# Design review of a minibinder against VicR

The target was the DNA-binding response regulator VicR from Bacteria division CPR2.

Target sequence, possibly a single domain: MKILVIEDEKILAQTIEKSLQQIGHEIELAFDGEEGLDRANSVKDINLILLDLMLPIKDGFTVLDELKQNEKTKNIPVIIMSNIAEEAKIKQGEDMGANGYLIKSNLSIEELSEIVNRFA

Starting binder sequence: MSPKEQGAFNAKLQFFVFHFLKDLKKAGKIDQDLMRHIFDVFSAELDAAPMTERDAVELAYREIRLARQ

Folding the sequences together gives this model.
């Protein structure tokens, strides 16, 4: 599966990248919202987007909204990531078309693999 | 260990190291630059050969000792 990871914290982004590659996925990284939107539009065959809500410059909810308004990207499943499970943010992401939610603070390959496999 | 089992173990080890280093940073034991350095050394060594959790912890403390010299 080809997965775009949009995450500004480079060590976490590379941890996600390397761990998913170890279990057979192909990864595209973006370190801010604009780079993420550019890659979502230009890279062929992205099957899933992991999107950090806490991005610099263009926040994650704005990125989510733009992904879902664009004909090229609106059908790509989006899993949002946040440091804290907040029911309001989960609800907001769902209302905007997000397909799942992950908590970054204790993220494990087991959790990541489980949600990724739902879209395989 | 099969290739699939080795990949799953390595993926788990990758997250173990991330959280371990993040905890050390929260505790004030390392700064962001040292955390990045240790992560890069770990990733390169894991790419070259299998590692255990003990190997990763020993690597981290080795790099901390070197940084304090």
């Amino acid at each position: 599966m080809k997965i775009l990871v949009i995450e500004d914290e480079k060590i976490l982004a590379q941890t996600i990248e390397k761990s998913l590659q170890q279990i057979g996925h192909e990864i595209e990284l973006a370190f801010d919202g604009e780079e993420g939107l550019d890659r979502a539009n230009s890279v062929k065959d992205i099957n899933l987007i992991l999107l950090d809500l806490m991005l610099p410059i263009k926040d994650g909810f704005t990125v989510l909204d733009e992904l879902k308004q664009n004909e090229k990207t609106k059908n790509i499943p989006v899993i949002i990531m946040s440091n804290i499970a907040e029911e309001a943010k989960i609800k907001q992401g769902e209302d905007m078309g997000a397909n799942g939610y992950l908590i970054k603070s204790n993220l494990s390959i087991e959790e990541l693999s489980e949600i990724v496999n739902r879209f395989a | 260990m099969s290739p699939k089992e080795q990949g799953a173990f390595n993926a788990k080890l990758q997250f173990f190291v991330f959280h371990f280093l993040k905890d050390l940073k929260k505790a004030g034991k390392i700064d962001q630059d040292l955390m990045r350095h240790i992560f890069d050394v770990f990733s390169a060594e894991l790419d070259a050969a299998p590692m255990t959790e003990r190997d990763a912890v020993e690597l981290a403390y080795r790099e901390i000792r070197l940084a304090r010299q």

Every structure and every effect on binding reported here was computed rather than measured.

## S43V

The first mutant replaced Ser43, which lay against target Lys18 from the binder's second helix. Put simply, S43V was predicted to make the binder stick far less tightly. Valine lost Lys18 and only grazed target Gln14, and new hydrogen bonds from binder Ala11 and Gln14 to target Ser19 did not compensate. A branched, nonpolar side chain probably suited this polar spot poorly. The starting design remained the running best.

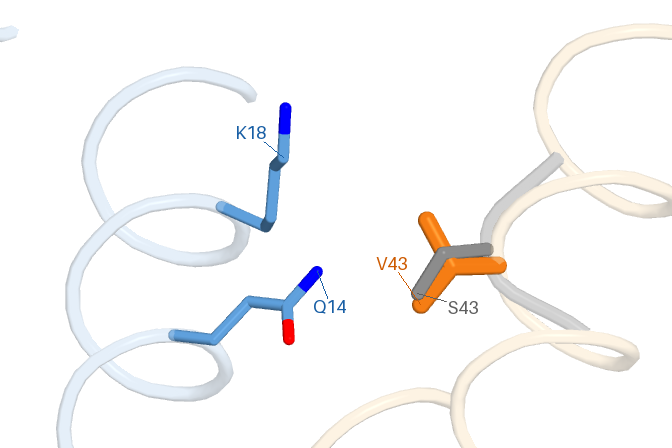
S43V beside target Gln14 and Lys18, with the old side chain in gray, the new one in orange and target residues in blue. These views use one predicted model apiece and draw its polar contacts as dashes; only those that persist from model to model count as bonds in the text.

## F15L

Phe15, on the binder's first helix, nestled among target Thr15, Ile16, Ser19, Leu107, Ser108, Ile109 and Leu112. In models of the complex, the F15L mutant bound less favorably than the running best and was dropped. Leucine no longer reached Ile16 or Leu112, which suggested that it was too short to fill this largely hydrophobic pocket.

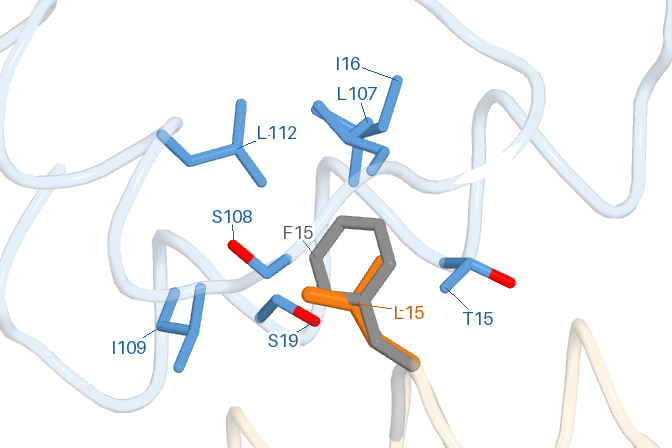
F15L among target Thr15, Ile16, Ser19, Leu107, Ser108, Ile109 and Leu112.

## A67S

Ala67, on the binder's third helix, had no lasting contact with the target. Relative to the running best, A67S left the predicted interaction about the same. Serine also stayed clear of the target, so its hydroxyl presumably had nothing to offer the interface. Alanine was retained.

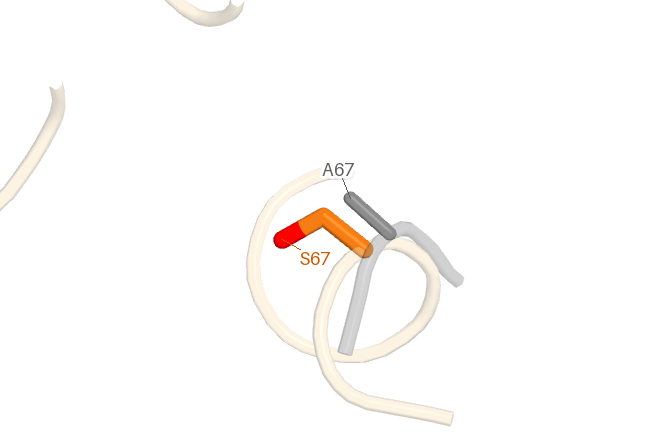
A67S, with no target residue near enough to be drawn.

## F18D

Binder Phe18, on the first helix, covered target Ile11, Leu12 and Thr15. Under F18D, predicted affinity fell steeply, and the edit was discarded. The mutant could not be placed reliably on the target, so its contacts were unknown. The likely cost lay in trading a broad hydrophobic ring for a short, charged group beside nonpolar side chains.

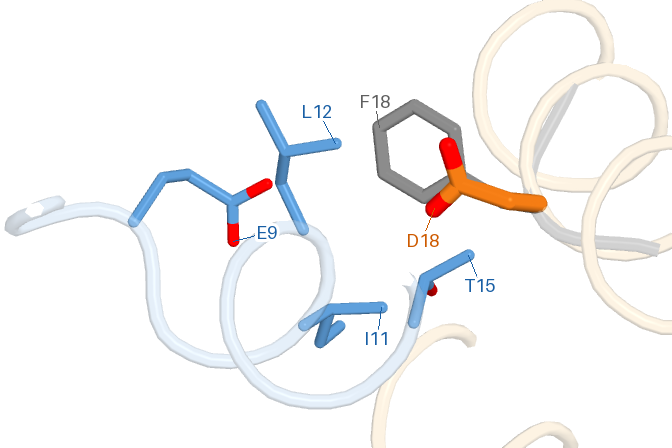
F18D overlaid on the earlier design's pose, with target Glu9, Ile11, Leu12 and Thr15.

## F15S

This mutant put serine in place of binder Phe15, whose ring reached target Ile16 and Leu112 within the pocket. F15S made the binder stick far less tightly in the predictions and was rejected. No trustworthy arrangement of the complex emerged. A small polar residue would probably have left most of the pocket empty.

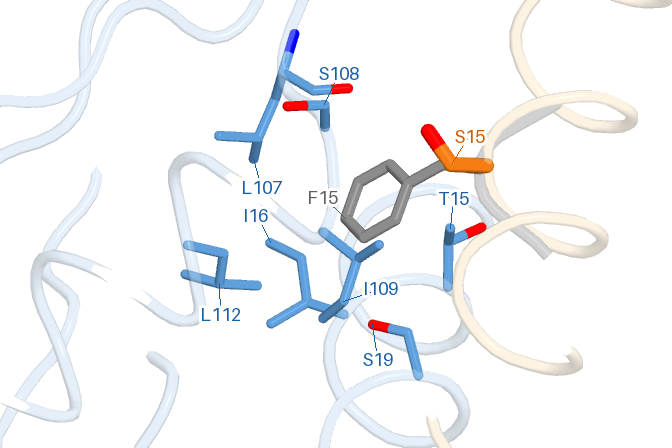
F15S overlaid on the earlier design's pose, with target Thr15, Ile16, Ser19, Leu107, Ser108, Ile109 and Leu112.

## F39E

Phe39, on the binder's second helix, rested against target Ile11, Gln14 and Thr15. In the modelled complex, the F39E mutant bound far less favorably than the running best and was set aside. Glutamate touched only Ile11. The penalty plausibly came from holding a carboxylate against a hydrophobic surface, where it would lose water without gaining a charged partner.

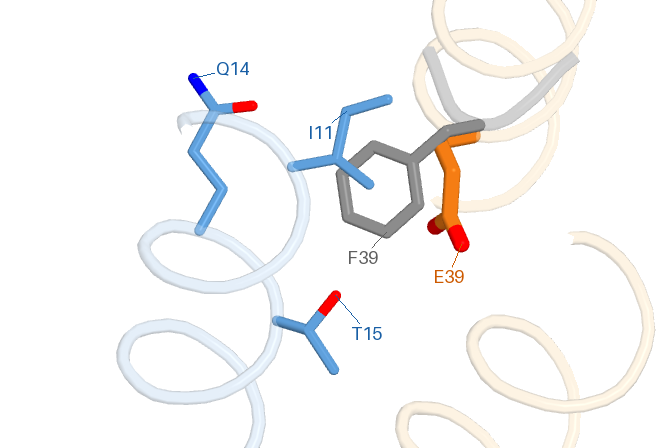
F39E beside target Ile11, Gln14 and Thr15.

## G7F

Gly7, on the binder's first helix, just brushed target Gln22 and Ile23. Relative to the running best, G7F made the computed interaction much weaker, so glycine stayed. The mutant's position on the target was uncertain. The two proteins may have approached too closely here to admit an aromatic ring.

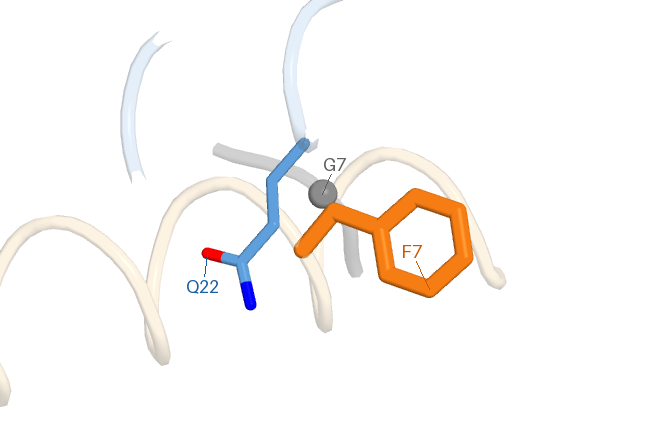
G7F beside target Gln22.

## H19Y

Binder His19, on the first helix, touched target Asn106 and hydrogen-bonded to the backbone of Leu107. Under H19Y, predicted affinity held roughly steady, and the edit was not adopted. Tyrosine kept both interactions, touched target Ser105 and added a hydrogen bond to the backbone of target Lys104. The new bond may simply have replaced one that the loop made with water.

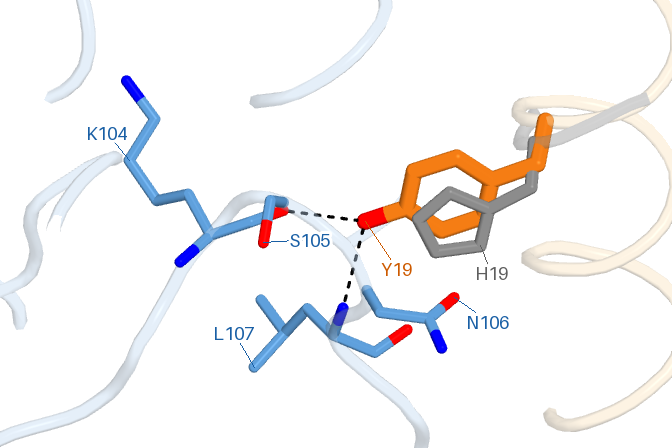
H19Y beside target Lys104, Ser105, Asn106 and Leu107.

## N10Q

Asn10, on the binder's first helix, lay against target Gln22 and hydrogen-bonded to it. Put simply, N10Q was expected to loosen binding, and it was dropped. Glutamine still touched Gln22 but lost the hydrogen bond, while binder Phe39 lost target Thr15. The extra methylene probably carried the amide out of bonding position.

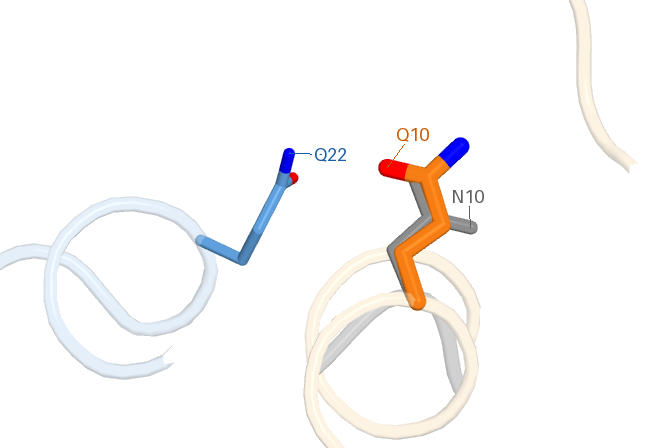
N10Q beside target Gln22.

## R36Q

Arg36, on the binder's second helix, contacted target Ile11 and hydrogen-bonded to target Gln14. In models of the complex, the R36Q mutant bound far more favorably and became the running best. Glutamine preserved both interactions, and binder Phe39 gained a contact with target Lys18. So modest a change in contacts hardly explained the size of the gain. One possibility was that a neutral amide did arginine's job without bringing a positive charge near target Lys10.

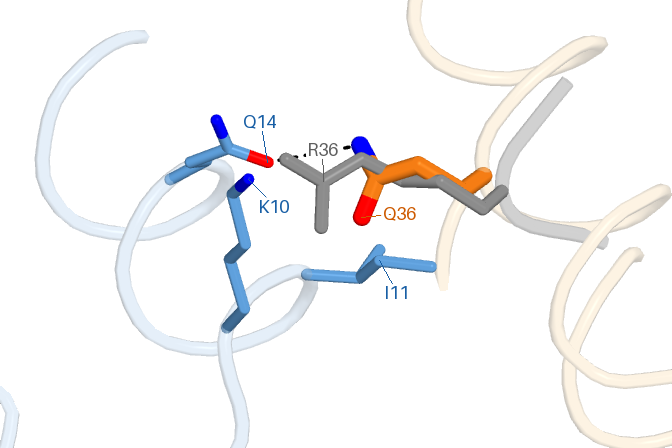
R36Q beside target Lys10, Ile11 and Gln14.

## A11Q

With R36Q carried forward, this mutant changed binder Ala11, which sat against target Ser19 and Ile109 from the first helix. Relative to the running best, A11Q made the predicted interaction much weaker and was rejected. Glutamine kept those contacts, hydrogen-bonded to the Ser19 backbone and reached target Gln22. However, binder Asn10 lost its hold on Gln22 entirely, and binder Gln14 lost target Thr15. The longer side chain apparently crowded out its neighbors.

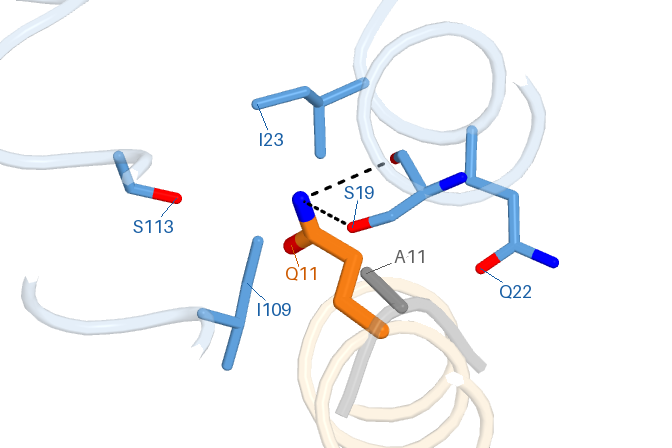
A11Q among target Ser19, Gln22, Ile23, Ile109 and Ser113.

## S43A

This edit removed the hydroxyl from binder Ser43, next to target Lys18. Under S43A, computed affinity went down, so serine stayed. Alanine still touched Lys18, although binder Gln14 lost target Thr15. Together with the valine result, this suggested that the position benefited from serine's polarity as well as its small size.

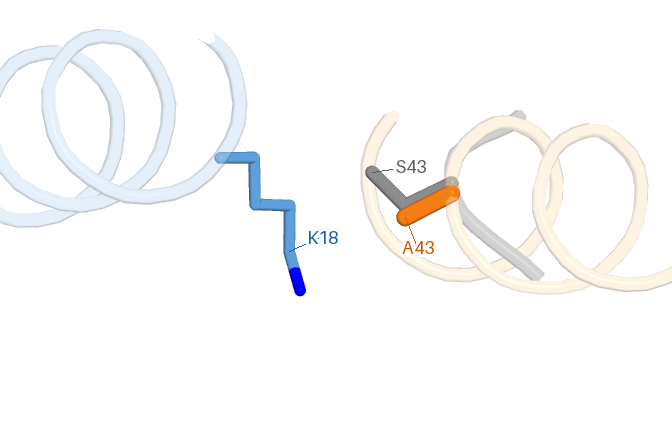
S43A beside target Lys18.

## F15H

Histidine replaced binder Phe15 in the pocket lined by target Ile16, Leu107, Ile109 and Leu112. F15H was predicted to make the binder stick far less tightly and was discarded. The complex was too uncertain for contacts to be assigned. A ring alone seemed insufficient, since histidine is smaller and more polar than phenylalanine, and the leucine and serine results also pointed to a need for hydrophobic bulk.

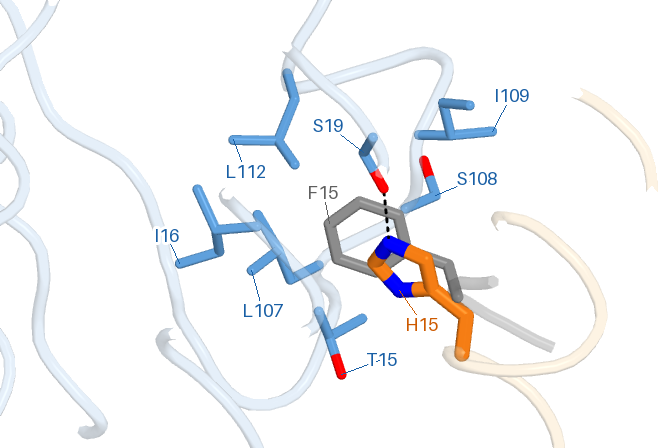
F15H among target Thr15, Ile16, Ser19, Leu107, Ser108, Ile109 and Leu112.

## F39M

In the running best, binder Phe39 touched target Ile11, Gln14, Thr15 and Lys18. When modelled with the target, the F39M mutant bound about as favorably and was not taken forward. Methionine made only glancing contact with Ile11 and Thr15. That so much contact could be given up implied that glutamate's charge, more than the missing ring, had caused the earlier loss here.

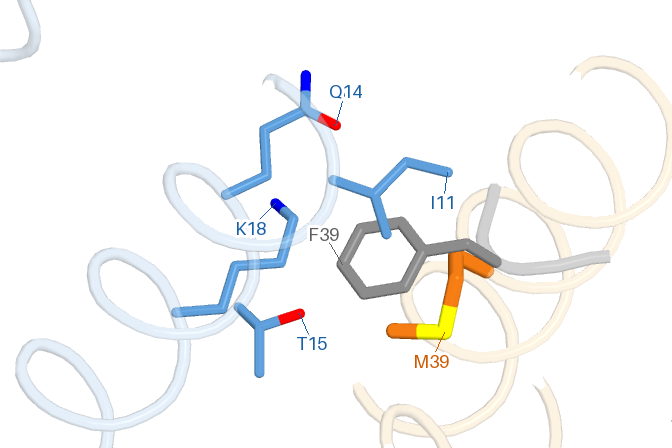
F39M beside target Ile11, Gln14, Thr15 and Lys18.

## F18L

Binder Phe18 now spanned target Glu9, Ile11, Leu12 and Thr15. Relative to the running best, F18L weakened the predicted interaction and was dropped. Leucine kept all but Glu9, while binder Gln14 lost target Thr15 and binder Phe39 lost target Lys18. Leucine's nonpolar character probably made it less damaging than aspartate, but the broader ring seemed to cover the patch better.

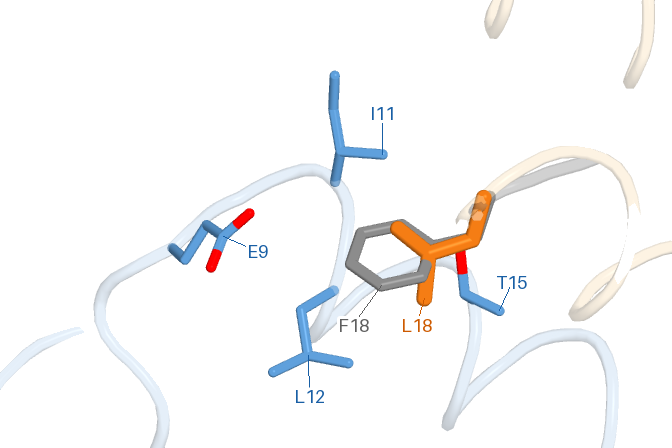
F18L beside target Glu9, Ile11, Leu12 and Thr15.

## Q14Y

The binder's Gln14, on the first helix, lay against target Thr15 and Lys18. Under Q14Y, predicted affinity went up, and this mutant became the running best. Tyrosine contacted target Lys18 and Gln22, while binder Phe39 and Ser43 both lost Lys18. Its flat ring may have offered a better surface for the methylene groups of those long target side chains, with its hydroxyl suiting the polar surroundings.

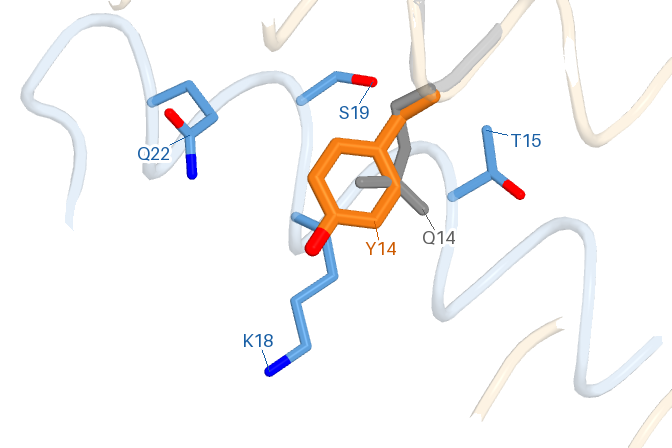
Q14Y among target Thr15, Lys18, Ser19 and Gln22.

## M35I

In the design carrying R36Q and Q14Y, binder Met35 touched target Ile11 from the second helix. Put simply, M35I was predicted to leave the binder sticking much as before, so methionine stayed. Isoleucine also touched Ile11. Binder Tyr14 gained contact with target Ser19, while binder Ala11 lost its backbone hydrogen bond to that serine and binder Phe18 lost target Glu9. Either hydrophobic side chain appeared adequate.

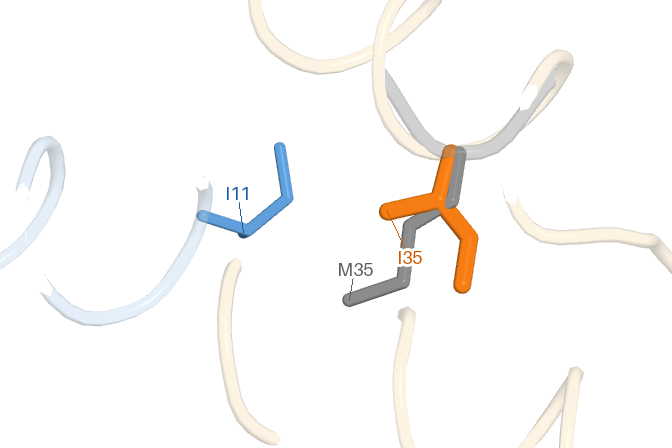
M35I beside target Ile11.

## K22M

Lys22, on the binder's first helix, formed a salt bridge with target Glu9. In the computed complex, the K22M mutant bound about as favorably as the running best and was not adopted. Methionine made no persistent target contact, and binder Phe18 also lost Glu9. The salt bridge probably contributed little, as is common for charge pairs exposed to water.

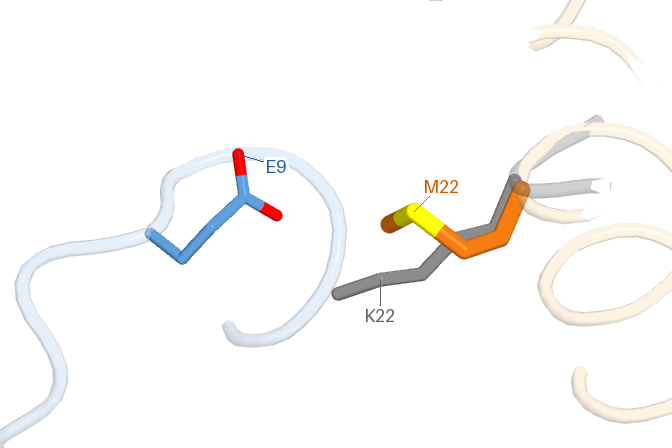
K22M beside target Glu9.

## The design with R36Q and Q14Y

The best design overall combined R36Q and Q14Y. It was predicted to bind far better than the starting design, and its interface was modelled with confidence.

Final binder sequence: MSPKEQGAFNAKLYFFVFHFLKDLKKAGKIDQDLMQHIFDVFSAELDAAPMTERDAVELAYREIRLARQ

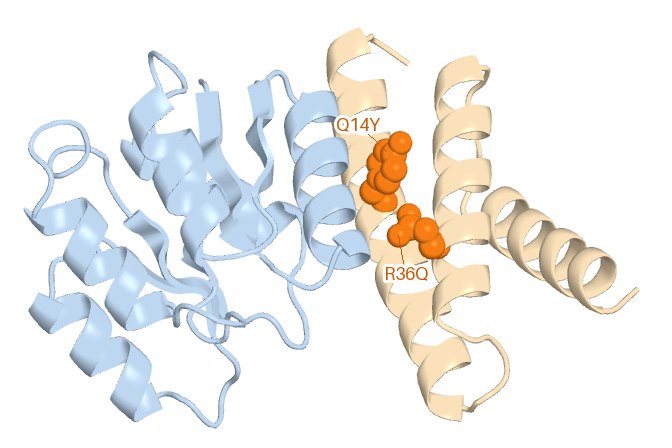
The whole final complex, with the target in pale blue, the binder in pale orange and the side chains changed by R36Q and Q14Y as orange spheres.

## What this target wants from a binder

The predictions favored an interface built around two phenylalanines on the binder's first helix. Phe15 filled the pocket containing target Ile16 and Leu112, and Phe18 covered target Ile11, Leu12 and Thr15. Leucine fell short at both positions, and the polar or charged replacements fell much further.

Nearby, the predictions favored keeping binder Gly7 and Ala11 small, and keeping short polar side chains at Asn10 and Ser43. The gains came from a neutral amide at binder position 36, hydrogen-bonded to target Gln14, and from tyrosine at binder position 14, against target Lys18 and Gln22.

Binder positions 35 and 39 each accepted another hydrophobic residue, and the edits at 19, 22 and 67 made little computed difference. The changes to avoid were a negative charge beside target Ile11, bulk where the proteins approached closely, and any shrinking of Phe15 or Phe18. Extra hydrogen bonds alone were a poor guide to predicted affinity.